The target was bacterial ribosome-binding factor A: MSPASHRHERVGEEIAHEINAMLAGELKDPRLEGSVIASEVRVQPDMKHARVFINVQGTNKEQSDAIKALEHASGYIRRELVERLQLRRVPELHFTLDLSQEHVERIERLLKEMKKDKPSAAEQ

The starting design was an 86-residue minibinder: SLRARFLRLVERARRTGDYDWLFDELVRRRDRLLAFIRAAENAAVAGLDEPGGEELFEATERRIEGLFEDFISNLEMVVREVRKDQ

In silico complex, binder last:
């Protein structure tokens, strides 16, 4: 029997999977036709709220528009999640941009740059 | 301060000649930063249904942005310092 402290994590993974399935062709809003992915869903331990982190390839306007589209579709998304995951209730969804990817990529580029700037001891 | 800590790492690498250690230490600090940020986001999600929970979540996201920016700024400084040693 799984500890109760892990259920919200598993539900978050299931929600992310189903939201991405919906994003792949089931949501008809033009603002969601681009590259829009739910990168992570973090569910409150009591299951009342979930933060949905959204990665959007595009301009700041396209990113903002995608969040607005998801907020507009939130009721539909929650109804679909109840049916697909057979939950008594689905957490209230809070959509936010996942900007961590850009920062992580910047850090990786700087570390790579530093590594390239040092001659190895084995160099001639 | 974070800046002072990063400068001490550079100074140690200069003293020892061990820039591979410096790289590895910066990678470890990146990993600790990312783990801290994930924990902070999880805590903020856990508090969303409390009075002011949405505002606290927004404040947490702004703080996380600042942590990234501070780390990146200091990493840029380290890159510049290492280039001086070439």
């Amino acid at each position: 029997m799984s500890p109760a402290s892990h259920r919200h994590e598993r539900v978050g993974e299931e929600i992310a999977h189903e939201i991405n399935a919906m994003l792949a062709g089931e949501l008809k809003d033009p603002r969601l036709e681009g590259s829009v992915i739910a990168s992570e869903v973090r569910v409150q331990p009591d299951m009342k709220h979930a933060r949905v982190f959204i990665n959007v390839q595009g301009t700041n306007k396209e990113q903002s528009d995608a969040i607005k589209a998801l907020e507009h579709a939130s009721g539909y998304i929650r109804r679909e999640l109840v049916e697909r995951l057979q939950l008594r209730r689905v957490p209230e969804l809070h959509f936010t941009l996942d900007l961590s990817q850009e920062h992580v990529e910047r850090i990786e580029r700087l570390l790579k740059e530093m590594k390239k700037d040092k001659p190895s001891a084995a160099e001639q | 301060s974070l800046r002072a800590r990063f400068l001490r790492l550079v100074e140690r690498a200069r003293r020892t000649g061990d820039y591979d250690w410096l790289f590895d230490e910066l990678v470890r600090r990146r990993d600790r930063l990312l783990a801290f940020i994930r924990a902070a986001e999880n805590a903020a999600v856990a508090g969303l249904d409390e009075p002011g929970g949405e505002e606290l979540f927004e404040a947490t996201e702004r703080r996380i942005e600042g942590l990234f920016e501070d780390f990146i700024s200091n990493l840029e400084m380290v890159v510049r310092e290492v280039r001086k040693d070439q």

The site had two parts. A target helix offered the nonpolar side chains of V104, I107, L110, L111 and M114, bordered by H103, R106, E108 and E113. Nearby, the target's strands displayed F53 among the charged E40, R42 and R51, with Q44 in an adjoining loop. The binder laid its second and third helices across both surfaces.

All structures and binding outcomes described here were predicted by a model, not measured. Each variant was built from the best design so far, called the reference, and compared with it. The starting design was the first reference.

## Variant 1: G47R

G47R, at the end of the binder's second helix, left predicted binding about the same. Glycine had made no stable contact with the target, and arginine made none either, despite its length and positive charge. Far from the substitution, binder V82 came to rest against target M114, with no evident benefit. The starting design remained the reference.

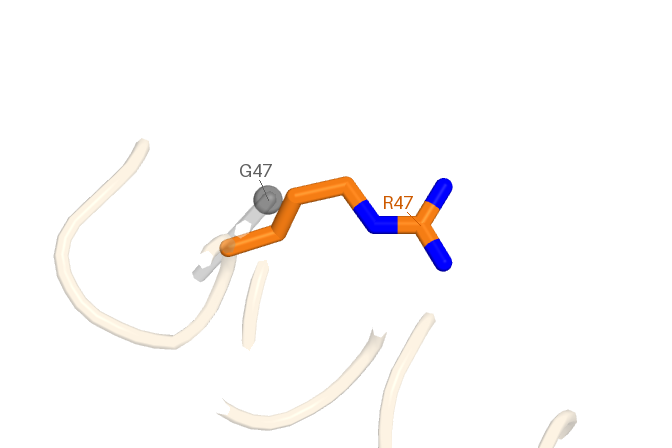
G47R is shown with the old binder laid onto the new pose, the old side chain gray and the new one orange; target residues, blue in the close-ups, are too distant to appear here. These views use one predicted model apiece and draw its polar contacts as dashes; the text follows the consensus of the predictions, so the two can differ.

## Variant 2: D49G

D49G, in the loop between the binder's second and third helices, was computed to be favorable. Neither residue did much directly: aspartate had only grazed target Q44, and glycine only grazed target H49. The neighboring binder residue L48, however, gained a backbone hydrogen bond to Q44.

Glycine can adopt backbone angles that are difficult for other residues, so it may have let the loop settle against the target. A substitution can thus matter through its neighbors. D49G was carried forward.

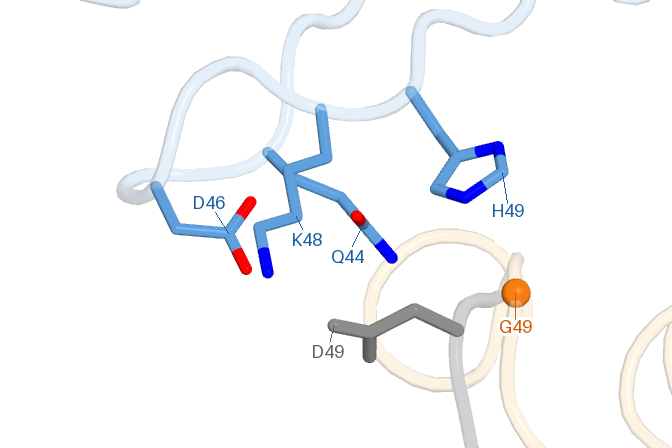
Binder substitution D49G is shown with target Q44, D46, K48 and H49.

## Variant 3: E76Q

The predicted effect of E76Q, in the binder's third helix, was neutral. Glutamate had formed a salt bridge with target R106 while lying against target L110. Glutamine, similar in shape but uncharged, kept only the L110 contact. Elsewhere, binder F23 reached target K118, and binder E41 lost its packing against target R42.

Salt bridges at the rim of an interface often contribute little because water competes for both charges, which may explain this tolerance. The reference kept E76.

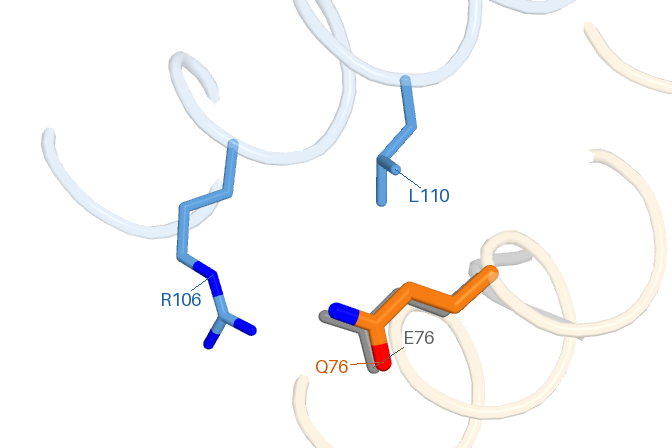
Binder substitution E76Q is shown beside target R106 and L110.

## Variant 4: F68W

With F68W, in the third helix, the design was about as likely to bind as the reference, by the model. Tryptophan covered the same target residues as phenylalanine: S100, H103, V104 and I107. A distant contact between binder Y19 and target P119 disappeared. This patch apparently had room for a larger aromatic ring but offered it no new partner, and the substitution was not kept.

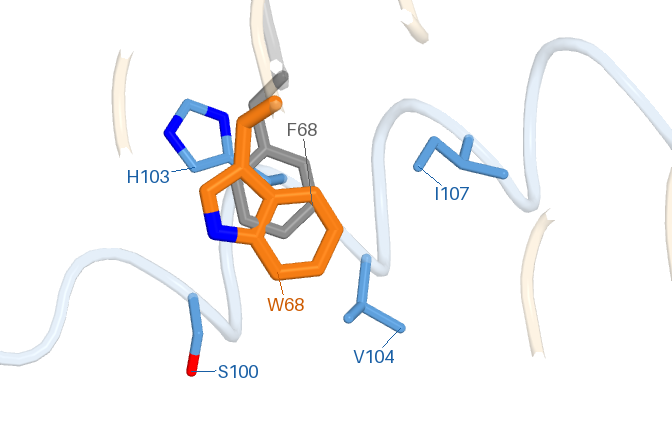
Binder substitution F68W is shown with target S100, H103, V104 and I107.

## Variant 5: E54S

The E54S variant, altered near the start of the third helix, was expected to be a much weaker binder. Glutamate had paired with the positive charge of target R51. Serine, short and neutral, found no lasting partner, and the binder adopted a different pose.

The salt bridge to R51 probably helped to position this end of the binder on the strands. Comparison with E76Q suggests that salt bridges can differ greatly in value within one interface. E54 was retained.

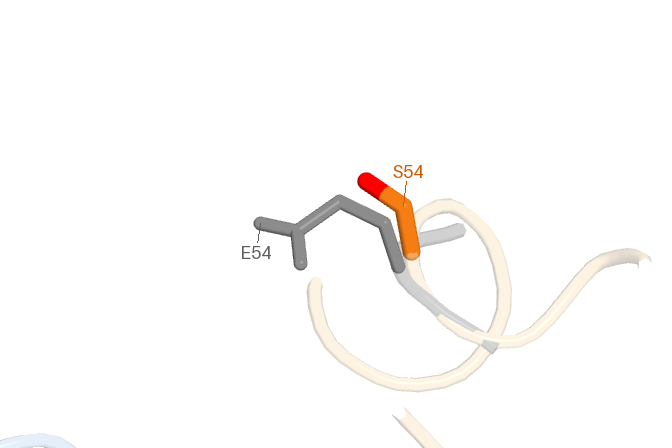
E54S is shown with the old binder laid onto the new pose and no target residue near enough to draw.

## Variant 6: F68N

F68N reduced predicted binding. From the third helix, phenylalanine had spanned target S100, H103, V104 and I107, whereas asparagine reached only H103, to which it formed a hydrogen bond. Binder V27 also gained contact with target L111, and binder E54 a hydrogen bond to target H94.

These additions seemingly could not repay the loss of nonpolar coverage. Since tryptophan had been tolerated, position 68 appeared to suit a broad hydrophobic side chain. The reference was unchanged.

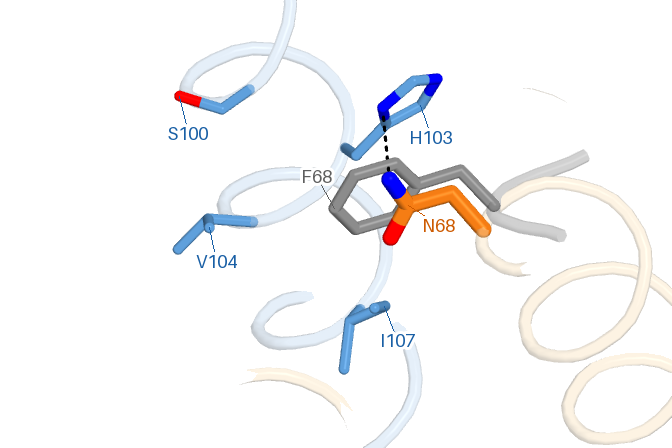
Binder substitution F68N is shown among target S100, H103, V104 and I107.

## Variant 7: L67M

L67M made no appreciable difference to predicted binding. Although it sat next to F68 in the third helix, position 67 did not engage the target consistently as either leucine or methionine. Successive helical residues point about 100 degrees apart, so neighbors can have very different roles. The salt bridge from binder R83 to target E113 was lost without apparent cost. L67M was set aside.

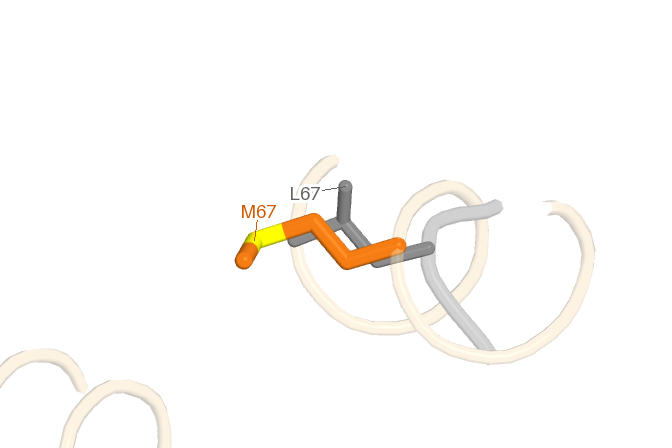
Binder substitution L67M is shown with no target residue within drawing distance.

## Variant 8: D20Y + F68G + L75Y

Combining D20Y in the second helix with F68G + L75Y in the third was computed to be strongly unfavorable. In the reference, D20 had formed a salt bridge with target K118, F68 had covered the patch around target V104, and L75 had nestled among target I107, L110 and L111. The model could not place the variant reliably, so its new contacts were unknown.

Glycine removed the aromatic ring and tends to destabilize helices, while tyrosine may have been too bulky or polar for the leucine's place. The F68N result made F68G a plausible contributor, but the individual effects could not be separated. None of the substitutions was kept.

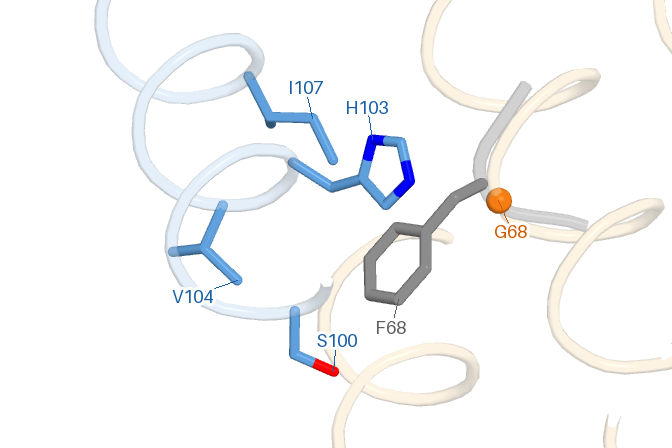
F68G is shown with target S100, H103, V104 and I107, with the variant laid onto the reference pose.

## Variant 9: E41Q + N42A + V79L

The predicted effect of E41Q + N42A + V79L was negative. On the second helix, E41 had held target R42 through packing and a salt bridge, and N42 had added a hydrogen bond to it. In the variant the pose changed: Q41 lay against target A121, and A42 had no regular partner. On the third helix, V79 had touched target L110 and M114, whereas L79 met V104, I107, E108 and L111.

The leucine's new partners reflected a displaced binder and were no proof of a better fit. Losing the polar grip on R42 may have allowed the move, though V79L could also have contributed. The reference stood.

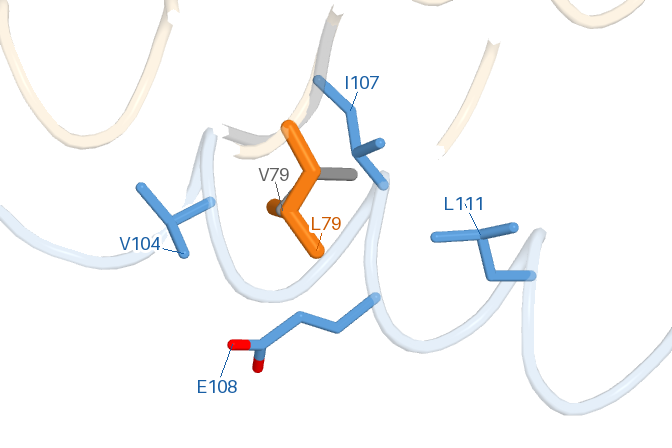
V79L is shown with target V104, I107, E108 and L111, with the old binder laid onto the new pose.

## Variant 10: I72W

Predicted binding was essentially unchanged by I72W, in the third helix. Isoleucine had contacted target H103, R106 and I107; tryptophan kept R106 and I107 and exchanged H103 for L110. Target R106 also switched its salt bridge from binder E76 to binder E69. These trades seemed to balance, and as at position 68, extra bulk brought no advantage. I72 stayed.

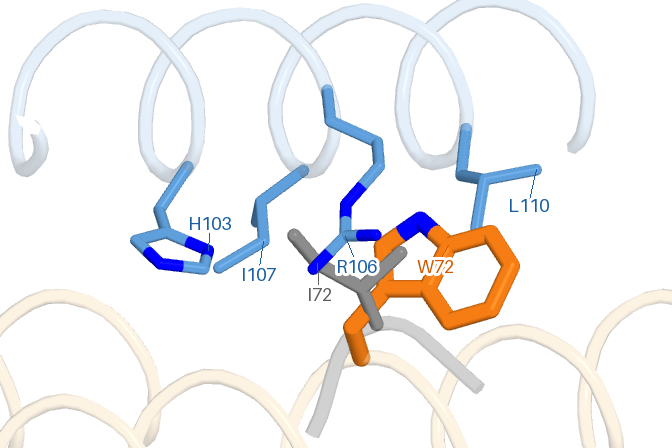
Binder substitution I72W is shown with target H103, R106, I107 and L110.

## Variant 11: R30G

R30G, in the second helix, made the design far less likely to bind, by the model. Arginine had done two jobs, lying against target I107 and forming a salt bridge with target E108. Its hydrocarbon stem and charged tip suit such a boundary between nonpolar and acidic surface. Glycine supplied neither interaction and may also have loosened the helix. The reference kept R30.

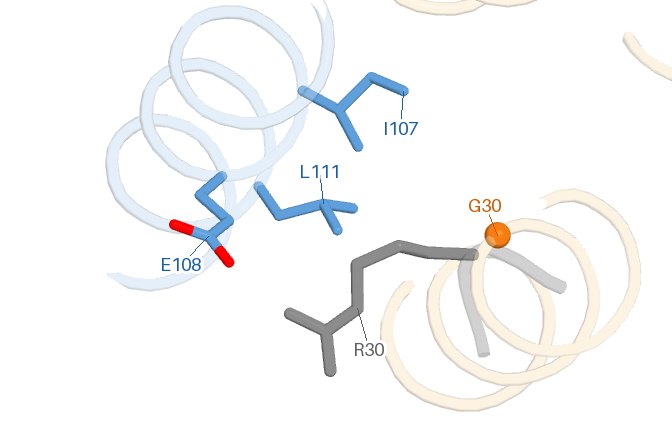
Binder substitution R30G is shown opposite target I107, E108 and L111.

## Variant 12: N42D + V45I + L67M

N42D + V45I + L67M sharply reduced predicted binding. In the reference's second helix, N42 had hydrogen-bonded to target R42, while V45 had leaned on R42 and made a backbone hydrogen bond to target Q44. L67, in the third helix, had no persistent contact. No trustworthy pose emerged for the variant, so new contacts could not explain the result.

L67M had been neutral alone, which pointed toward the other substitutions or the combination. Aspartate might look like a natural partner for R42, but it is a poor helix former and added negative charge beside binder E41. The set was discarded.

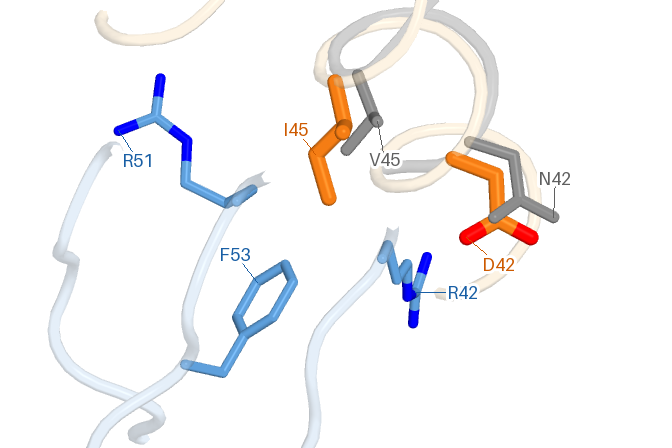
V45I and N42D are shown with target R42, R51 and F53, with the variant laid onto the reference pose.

## Variant 13: I37K + V45I + E65N

The design carrying I37K + V45I + E65N was expected to be a stronger binder. In the second helix, I45 preserved valine's contacts with target R42 and Q44 and extended to R51 and F53. K37 reached target S100, where isoleucine had made no stable contact, although its charge came close to the likewise positive R42. In the third helix, N65 still touched target H103 but lacked glutamate's hydrogen bond. Elsewhere, binder E41 gained contact with F53, binder F68 drew away from target S100 and V104, and binder R83 lost its salt bridge to target E113.

Fuller coverage of the strands by isoleucine was a plausible source of the gain, but no substitution was tested alone. The result did show that V45I, also present in variant 12, was acceptable in different company. All three substitutions joined D49G in the reference.

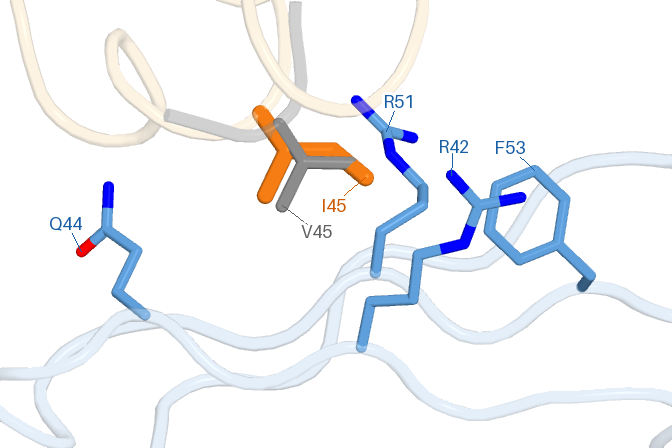
Binder substitution V45I is shown with target R42, Q44, R51 and F53.

## Variant 14: D85K

D85K, at the end of the third helix, was computed to be neutral. Neither aspartate nor lysine held a contact with the target, which probably explains why reversing the charge mattered so little. Binder R83 regained its salt bridge with target E113, and binder Q86 lost contact with target D117. D85K was not adopted.

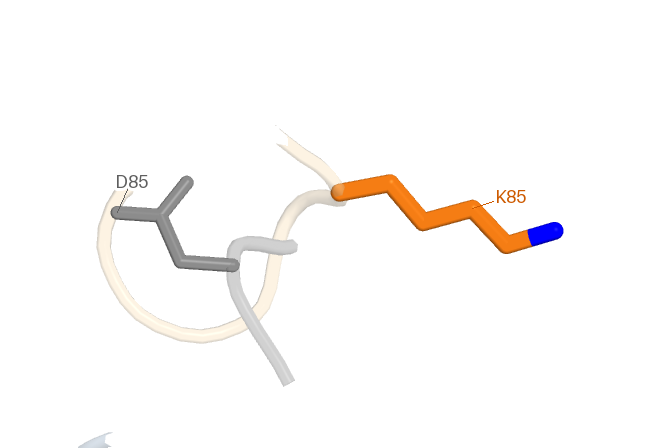
D85K is shown with the old binder laid onto the new pose and no target residue close enough to appear.

## Variant 15: G47R

G47R, made on the current reference, improved predicted binding. At the end of the second helix, arginine only brushed target Q44, as glycine had. Farther away, binder V79 and R83 gained packing and a salt bridge, respectively, with target E113, while binder D20 lost its salt bridge with target K118.

These contacts did not clearly explain the gain. Arginine favors helices more than glycine does and might have steadied this end beside the altered loop. Because G47R had been neutral in the starting design, its value appeared to depend on the substitutions acquired since. It was carried forward.

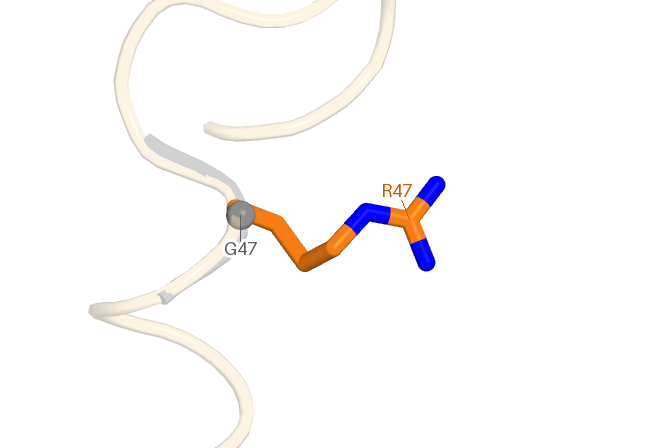
Binder substitution G47R is shown with no target residue near enough to draw.

## Variant 16: V79R

With V79R, in the third helix, the design was expected to be neither a stronger nor a weaker binder. Valine had rested on target L110 and E113. Arginine lay along target E113 and M114 and formed salt bridges with E113 and D117. Meanwhile, binder R83 lost its own bridge to E113, binder L22 left M114, and binder E54 lost its hydrogen bond to target H94. The new interactions seemed largely to replace existing ones, and V79 was retained.

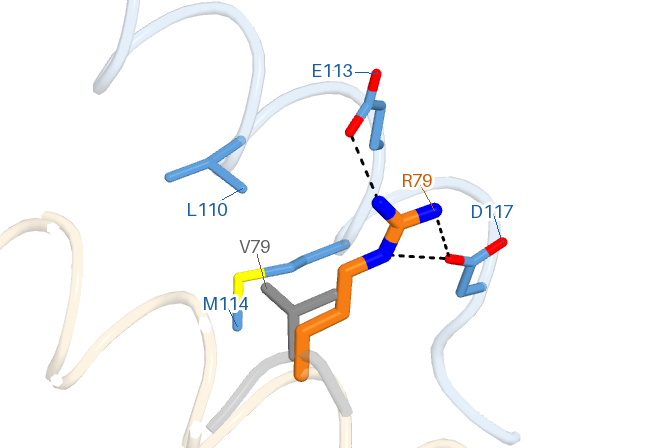
Binder substitution V79R is shown with target L110, E113, M114 and D117.

## The resulting design

The best design was variant 15, carrying I37K + V45I + G47R + D49G + E65N: SLRARFLRLVERARRTGDYDWLFDELVRRRDRLLAFKRAAENAAIARLGEPGGEELFEATERRINGLFEDFISNLEMVVREVRKDQ

It was expected to be a much stronger binder than the starting design, and its interface was modelled with confidence.

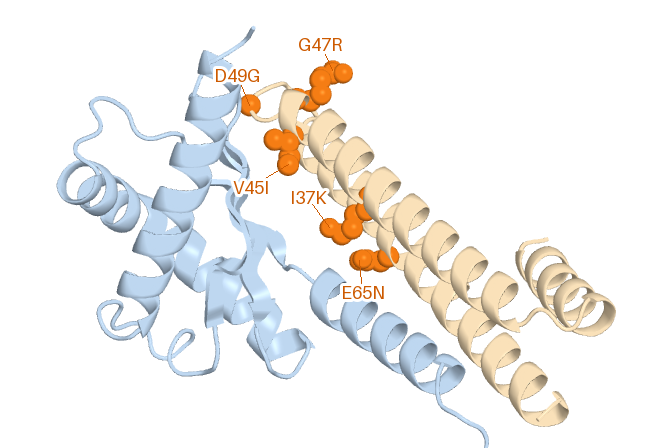
The whole final complex is shown with the target pale blue, the binder pale orange and the side chains that differ from the start as orange spheres.

## What the predictions favored

Along the target helix, the predictions favored a hydrophobic binder face. L22, F23, L26, V27, F68, F71, I72 and L75 together covered target I107, L110, L111 and M114. Binder position 68 suited an aromatic ring, though tryptophan added nothing there or at position 72. Position 30 suited arginine, which combined nonpolar contact with a salt bridge to target E108.

On the strands, the favored arrangement paired binder E54 with target R51, and binder E41 and N42 with target R42, while the nonpolar binder residues I45 and F57 covered R51 and F53. Backbone hydrogen bonds held target Q44. Glycine at binder position 49 and, in the later background, arginine at 47 seemed to help indirectly. K37, I45 and N65 were supported only as a set.

The predictions argued against small side chains at binder positions 30, 54 and 68. They also suggested caution at 41 and 42, although those were changed only in combinations. Removing, adding or reversing a charge at 76, 79 or 85 made little difference, so the priority was to preserve the hydrophobic face and the charge pairs with target R51 and E108.